The starting design is a minibinder of 63 residues, modelled against its target, a RES domain-containing protein.

Starting design: MRRRDRRATRSYRSALRVLRKRLRHGAPLPESADEMLRGYDPMGGGPAVSREDVAAALEIARR

Target: MLVYRICGARNSALDGEGSRLYGGRWNAPGRPAVYTSTHLSLAALEYLVHVDFDNLPVDLVWLKIEVPDAASIETFPGLKAPNERDAEAFGDDWLASERSLCLNVPSAVLSVERNVILNPIHSEMPNVSTLETNVFEFDDRLFKR

The binder rests Val18, from its first helix, and Met36, from its second, on target Tyr22, while binder Arg38 makes a backbone hydrogen bond to target Asn11. In the binder loop that follows, Asp41 forms a salt bridge with target Arg5, Pro42 lies against target Tyr47, and Met43 sits among target Arg5, Ile6, Tyr35, Thr36 and Ala43. Further along, binder Gly44 shares a backbone hydrogen bond with target Arg25, and binder Ala48 meets target His50.

All structures and binding changes here are computed, not measured in a laboratory. Each step makes replacements in the template, meaning the best binder so far.

Q: Would a variant with valine 18 to threonine, lysine 21 to arginine, arginine 22 to valine and arginine 38 to aspartate outcompete the starting design?

A: Yes, by a large predicted margin. On the binder's first helix, Thr18 stays against target Tyr22. Where the lysine only brushed target Pro29, Arg21 lies against target Gly23 and Pro29, hydrogen bonds to the target backbone at Gly24 and Asn27, and forms a salt bridge with target Glu88. Binder Val22 covers target Tyr22 and Pro29, where the arginine merely grazed target Leu21. On the second helix, Asp38 adds a salt bridge with target Arg10.

Better matching of charges and nonpolar surfaces probably helps, although no single replacement can take the credit. All four enter the template.

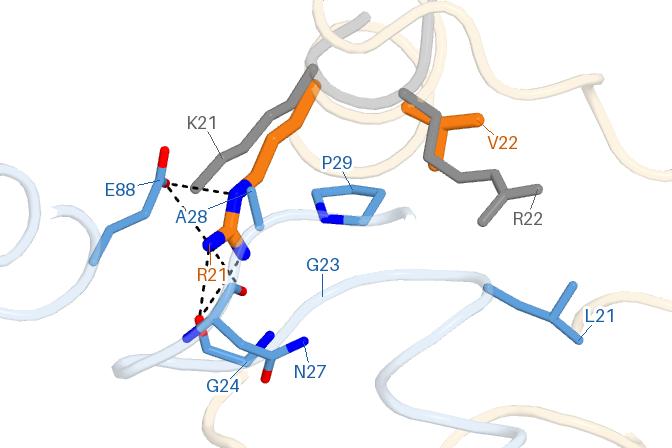
Lysine 21 to arginine and arginine 22 to valine, with the old binder laid onto the new pose, old side chains gray, new ones orange, and target residues including Pro29 and Glu88 blue. These views use one predicted model apiece and draw its polar contacts as dashes; only those that persist from model to model count as bonds in the text.

Q: True or false: combining threonine 18 to aspartate, valine 22 to leucine, aspartate 41 to glutamine and methionine 43 to leucine strengthens predicted binding.

A: False; predicted binding gets far weaker, and the template stays. The variant cannot be placed reliably, so its contacts are unknown. It puts a charge where the binder met target Tyr22, removes the charge that paired with target Arg5, and reshapes two packed side chains. Any of these could contribute.

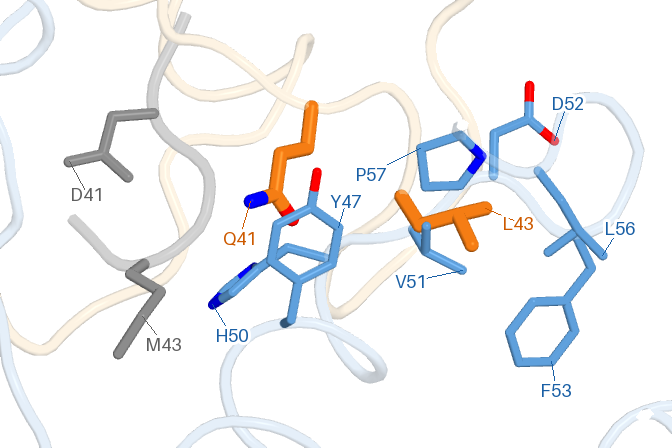
Methionine 43 to leucine and aspartate 41 to glutamine, laid onto the template's pose, with target Tyr47, His50 and Phe53.

Q: Does glycine 44 to alanine compromise modelled binding relative to the template?

A: No, it is a predicted improvement. This binder loop residue keeps its backbone hydrogen bond with target Arg25, and its new methyl group rests on target Tyr35. Alanine may both fill a small gap and stiffen the loop. Elsewhere, binder Arg7 gains a salt bridge with target Asp52, and binder Pro42 reaches target His50. Ala44 is carried forward.

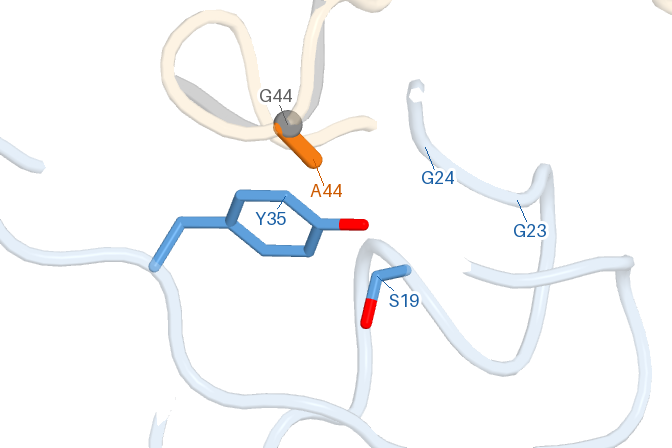
Glycine 44 to alanine, with target Ser19, Gly23, Gly24 and Tyr35.

Q: If you try proline 30 to serine, aspartate 38 to glutamate, methionine 43 to arginine and glycine 45 to glutamate together, what do you anticipate?

A: A large predicted decline, with no dependable pose to inspect. In the template, binder Pro30 leans on target Tyr22 and binder Met43 occupies a partly nonpolar pocket. A charged arginine there is a reasonable suspect, but the four replacements cannot be separated. None is kept.

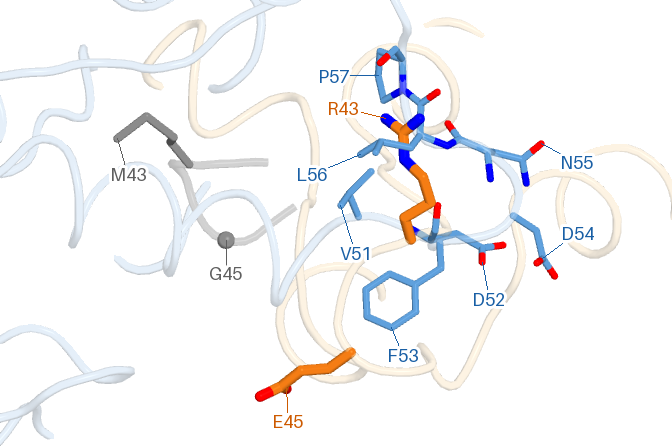
Methionine 43 to arginine and glycine 45 to glutamate, laid onto the template's pose, with target Val51 through Pro57.

Q: Would the threonine 18 to lysine variant outcompete the template?

A: No, it is predicted to lose. Threonine on the first helix sits against target Tyr22, whereas lysine finds no lasting partner, and the bridge from binder Arg7 to target Asp52 also goes. The aromatic ring seems to suit a compact, uncharged neighbour better than a long, charged one. Thr18 stays.

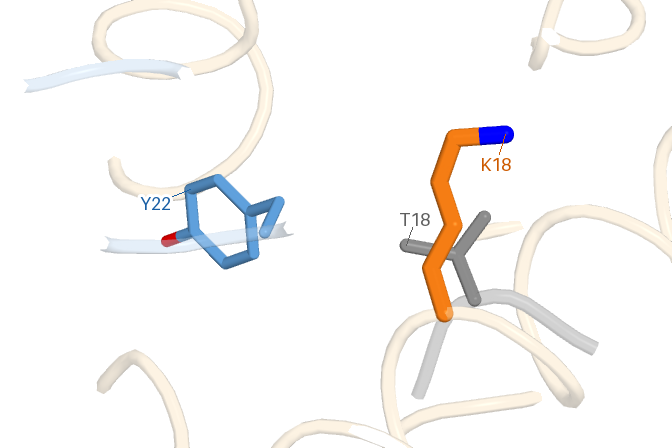
Threonine 18 to lysine, with target Tyr22.

Q: True or false: arginine 21 to lysine strengthens predicted binding.

A: False; computed binding is essentially unchanged. Lysine preserves the contact with target Pro29 and the salt bridge with target Glu88, but gives up the hydrogen bonds to target Gly24 and Asn27. Those bonds therefore look dispensable, as does the binder's Arg7 salt bridge, lost again here. The template keeps Arg21.

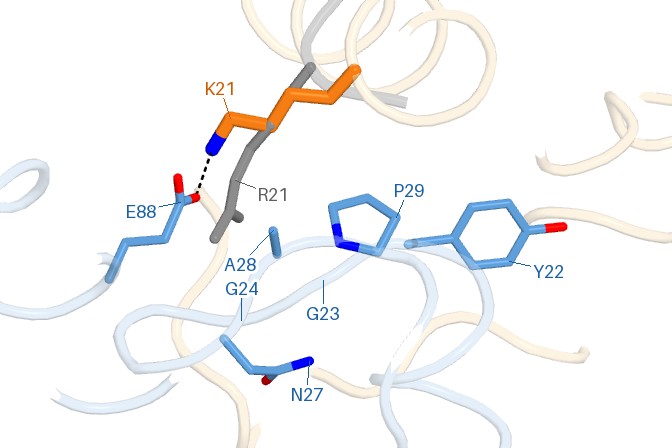
Arginine 21 to lysine, with target Gly24, Asn27, Pro29 and Glu88.

Q: Does valine 49 to isoleucine compromise modelled binding?

A: No, it is predicted to match the template, which stays as it is. Both side chains only skim target Asp52 from the binder loop, so the extra carbon probably has little to cover. Binder Arg7 loses target Asp52 and binder Pro42 loses target His50, without evident cost.

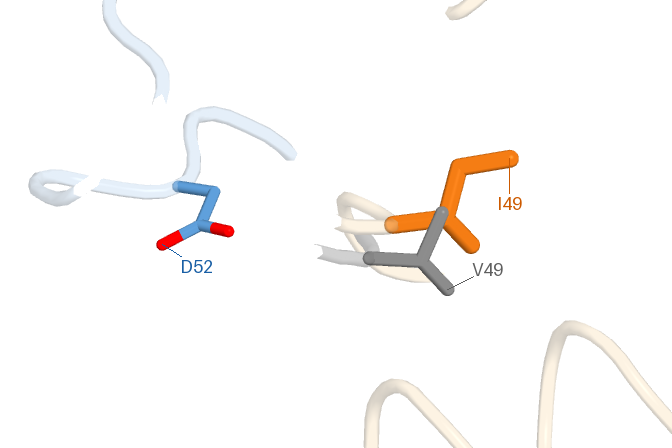
Valine 49 to isoleucine, with target Asp52.

Q: If you try alanine 27 to leucine, what outcome do you anticipate?

A: An improvement in predicted binding. Alanine, in the loop after the binder's first helix, has no stable contact, while leucine reaches target Leu21 and Pro29. Burying this nonpolar patch plausibly outweighs losing the binder's Arg7 salt bridge and the hydrogen bond from binder Arg21 to target Gly24. Leu27 joins the template.

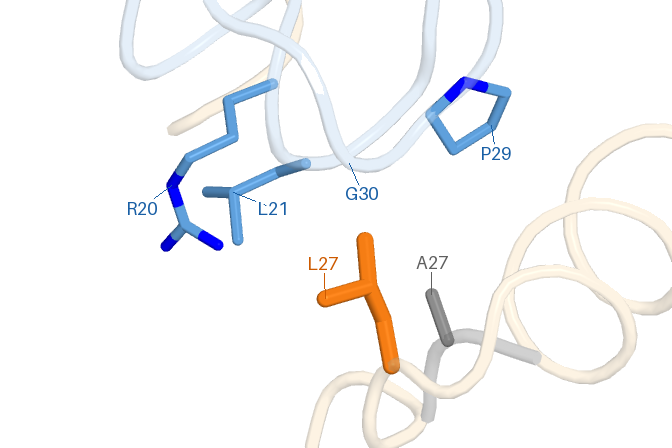
Alanine 27 to leucine, with target Arg20, Leu21, Pro29 and Gly30.

Q: Would the serine 50 to glutamine variant outcompete the template?

A: Plausibly not; they look evenly matched in the prediction. The loop serine hardly reaches target Asp52 and Asn55. Glutamine lies against that aspartate and hydrogen bonds to it, and binder Pro42 picks up target Val51. A surface hydrogen bond may do little more than replace one with water. Ser50 remains.

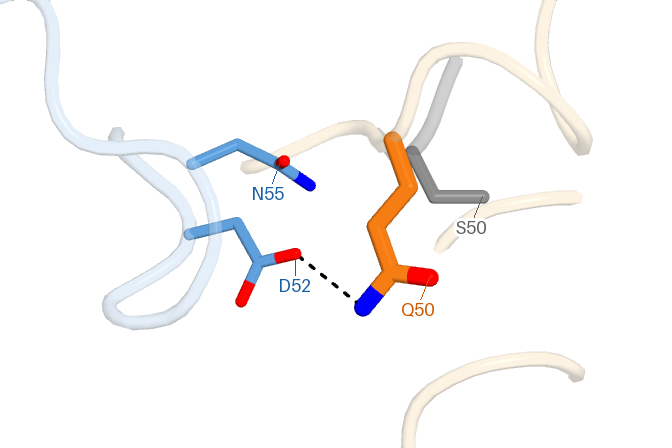
Serine 50 to glutamine, with target Asp52 and Asn55.

Q: True or false: arginine 21 to histidine strengthens predicted binding.

A: False; the prediction is about the same. Histidine still rests on target Pro29 and meets target Glu88 through a hydrogen bond instead of a salt bridge, suggesting that a full positive charge is optional. Meanwhile binder Pro42 gains target Val51 and binder Met43 loses target Ile6. Arg21 is retained.

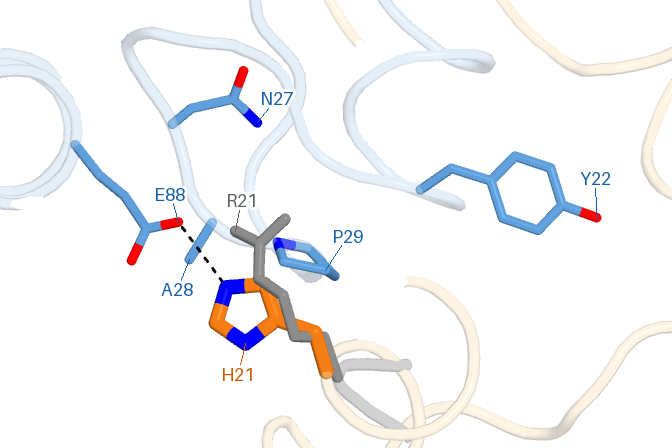
Arginine 21 to histidine, with target Tyr22, Pro29 and Glu88.

Q: Does histidine 25 to tyrosine compromise modelled binding?

A: No, the two are predicted to bind alike. At the end of the binder's first helix, either ring lies on target Ala28 and Pro29, and the larger one finds no additional partner. The template keeps His25.

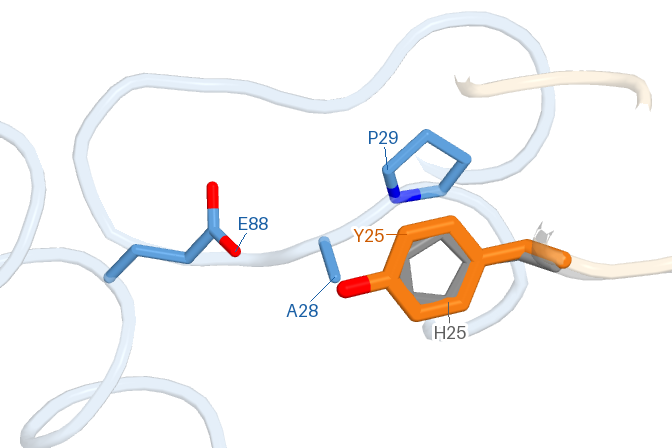
Histidine 25 to tyrosine, with target Ala28, Pro29 and Glu88.

Q: If you try proline 47 to arginine, what do you expect?

A: Essentially no change in computed binding. Either loop residue makes only glancing contact with target His50, so the new charge apparently goes unused. Binder Tyr40 slips off target Tyr22 with no clear penalty. Pro47 stays.

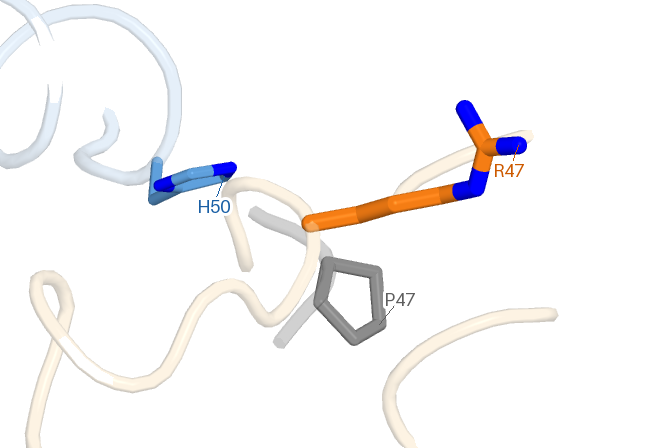
Proline 47 to arginine, with target His50.

Q: Would the aspartate 38 to serine variant outcompete the template?

A: Plausibly not; they are predicted to be level. In the current template, this second-helix aspartate no longer shows its salt bridge with target Arg10. What remains is a backbone hydrogen bond to target Asn11, which serine makes too, and that probably explains the tie. Asp38 is retained.

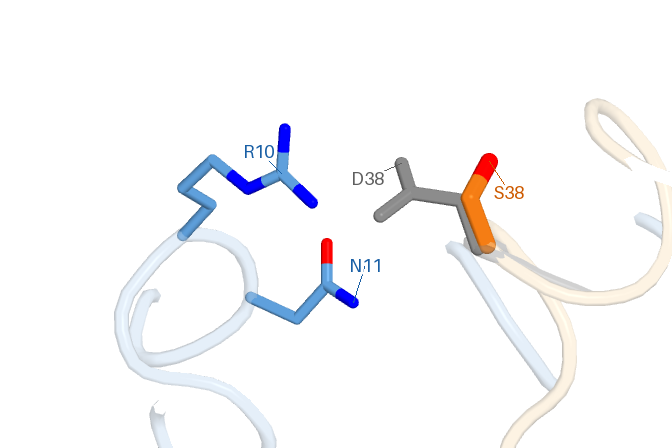
Aspartate 38 to serine, with target Arg10 and Asn11.

Q: True or false: methionine 43 to isoleucine strengthens predicted binding.

A: False; modelled binding gets far weaker. Methionine reaches in among target Arg5, Ile6, Tyr35, Thr36 and Ala43, whereas isoleucine lies against target Glu46 and Tyr47 instead. Binder Asp41 also leaves target Gly18. New hydrogen bonds from binder Arg21 to target Gly24 and from binder Ala48 to target His50 do not compensate.

Both side chains are nonpolar, so shape is the likely explanation: methionine is long and flexible, while isoleucine is shorter and branches beside the backbone. Met43 stays.

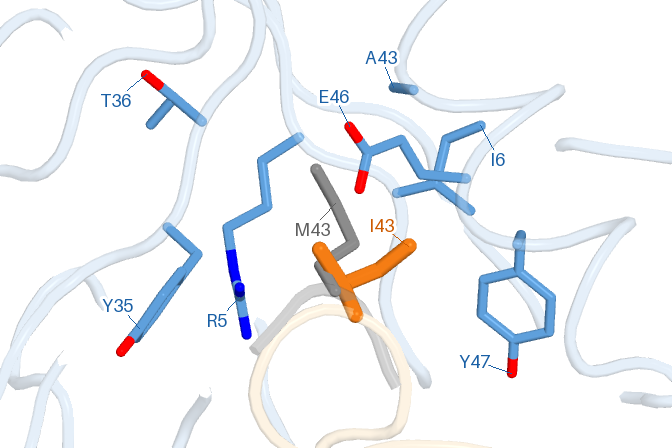
Methionine 43 to isoleucine, with target Tyr35, Thr36, Ala43, Glu46 and Tyr47.

Q: Does alanine 48 to valine compromise modelled binding?

A: No, predicted binding improves. In the template this loop alanine touches target Val51, while valine settles against target His50 and Asp52 and binder Pro42 takes up target Val51. The added bulk may give a closer fit along this edge, even though binder His25 loses target Ala28 and binder Met43 loses target Arg5 and Ile6. Val48 enters the template.

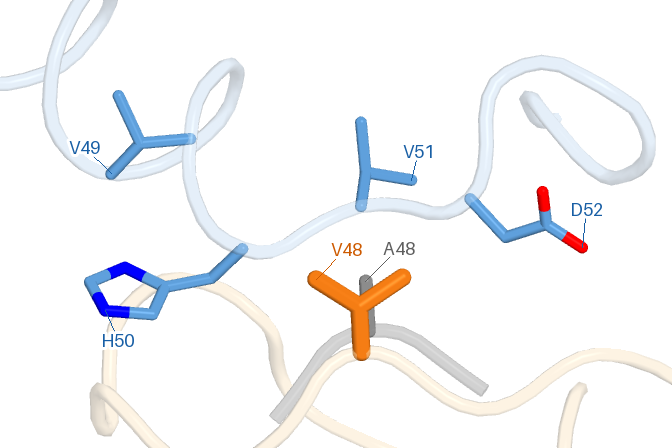
Alanine 48 to valine, with target Val49, His50, Val51 and Asp52.

Q: If you try proline 42 to glutamate, what outcome do you anticipate?

A: A decline in predicted binding. Proline lies against target Tyr47, His50 and Val51, and glutamate loses the last of these. Next door, binder Met43 leaves target Tyr47 and regains target Arg5 and Ile6, while binder His25 recovers target Ala28. Proline's rigid, nonpolar ring probably seats the loop better than a flexible, charged chain can. Pro42 is kept.

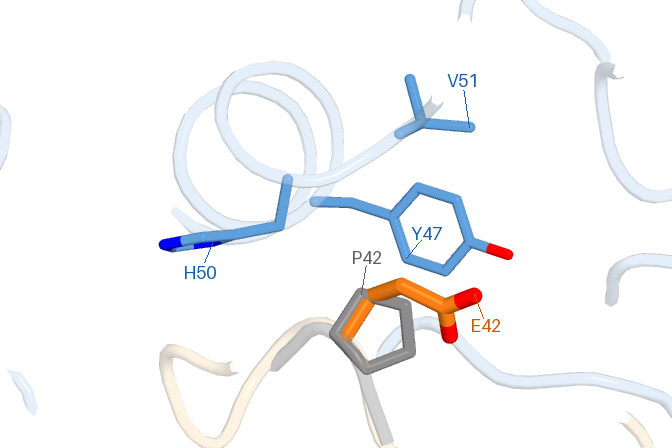
Proline 42 to glutamate, with target Tyr47, His50 and Val51.

Q: Would the serine 50 to glutamate variant outcompete the template?

A: No, it is expected to lose. Where serine scarcely meets the target, glutamate presses a negative charge close to target Asp52. Glutamine, similar in size but neutral, is tolerated at this loop position, which points to repulsion rather than crowding. Ser50 stays.

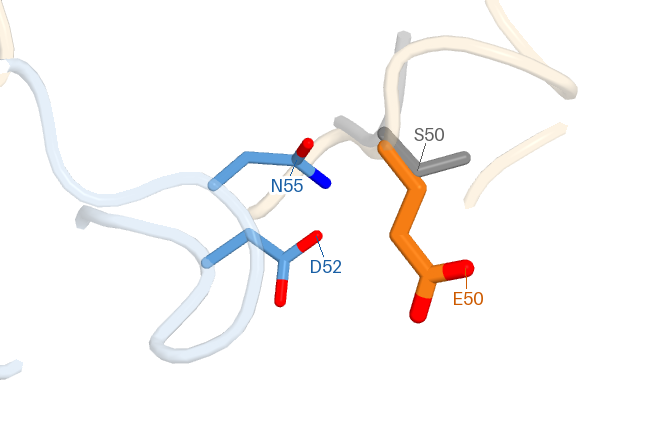
Serine 50 to glutamate, with target Asp52 and Asn55.

The best design overall is the template formed when binder alanine 48 becomes valine. It carries Thr18, Arg21, Val22, Leu27, Asp38, Ala44 and Val48, has a confidently modelled interface, and is predicted to bind far better than the starting design.

Final design: MRRRDRRATRSYRSALRTLRRVLRHGLPLPESADEMLDGYDPMAGGPVVSREDVAAALEIARR

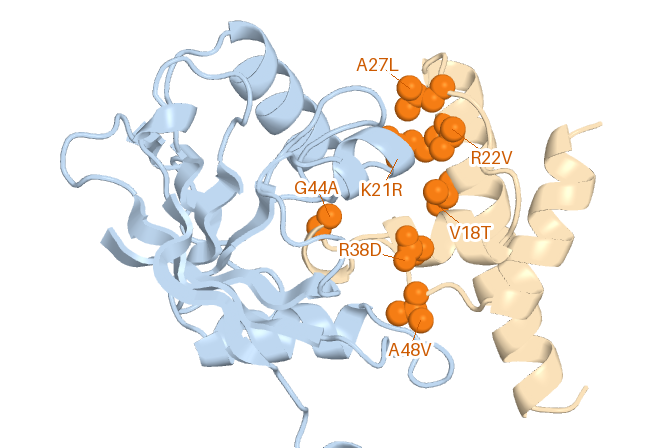
The final complex, with the target pale blue, the binder pale orange, and side chains that differ from the start as orange spheres.

What, then, does this target want from a binder? In the binder's main contact loop, the predictions favor a slender methionine at 43, reaching target Tyr35, Thr36 and Ala43. Beside it they favor proline at 42 against target Tyr47, His50 and Val51, alanine at 44 against target Tyr35, and valine at 48 against target His50 and Asp52. Binder Asp41 pairs with target Arg5, although its contribution is never tested alone.

Around target Leu21, Tyr22 and Pro29, the predictions favor uncharged, largely nonpolar cover, supplied by binder Thr18, Val22 and Leu27 alongside Pro30, Met36 and Tyr40. Binder position 21 accepts arginine, lysine or histidine, each touching target Pro29 and engaging target Glu88. Binder positions 25, 38, 47 and 49 tolerate the single replacements tried without gaining from them.

On the binder, the predictions disfavor branched isoleucine at 43, lysine at 18, glutamate at 42, and a negative charge at 50 beside target Asp52. Among single replacements, the predicted gains all come from giving a small residue more nonpolar bulk where target surface lies within reach.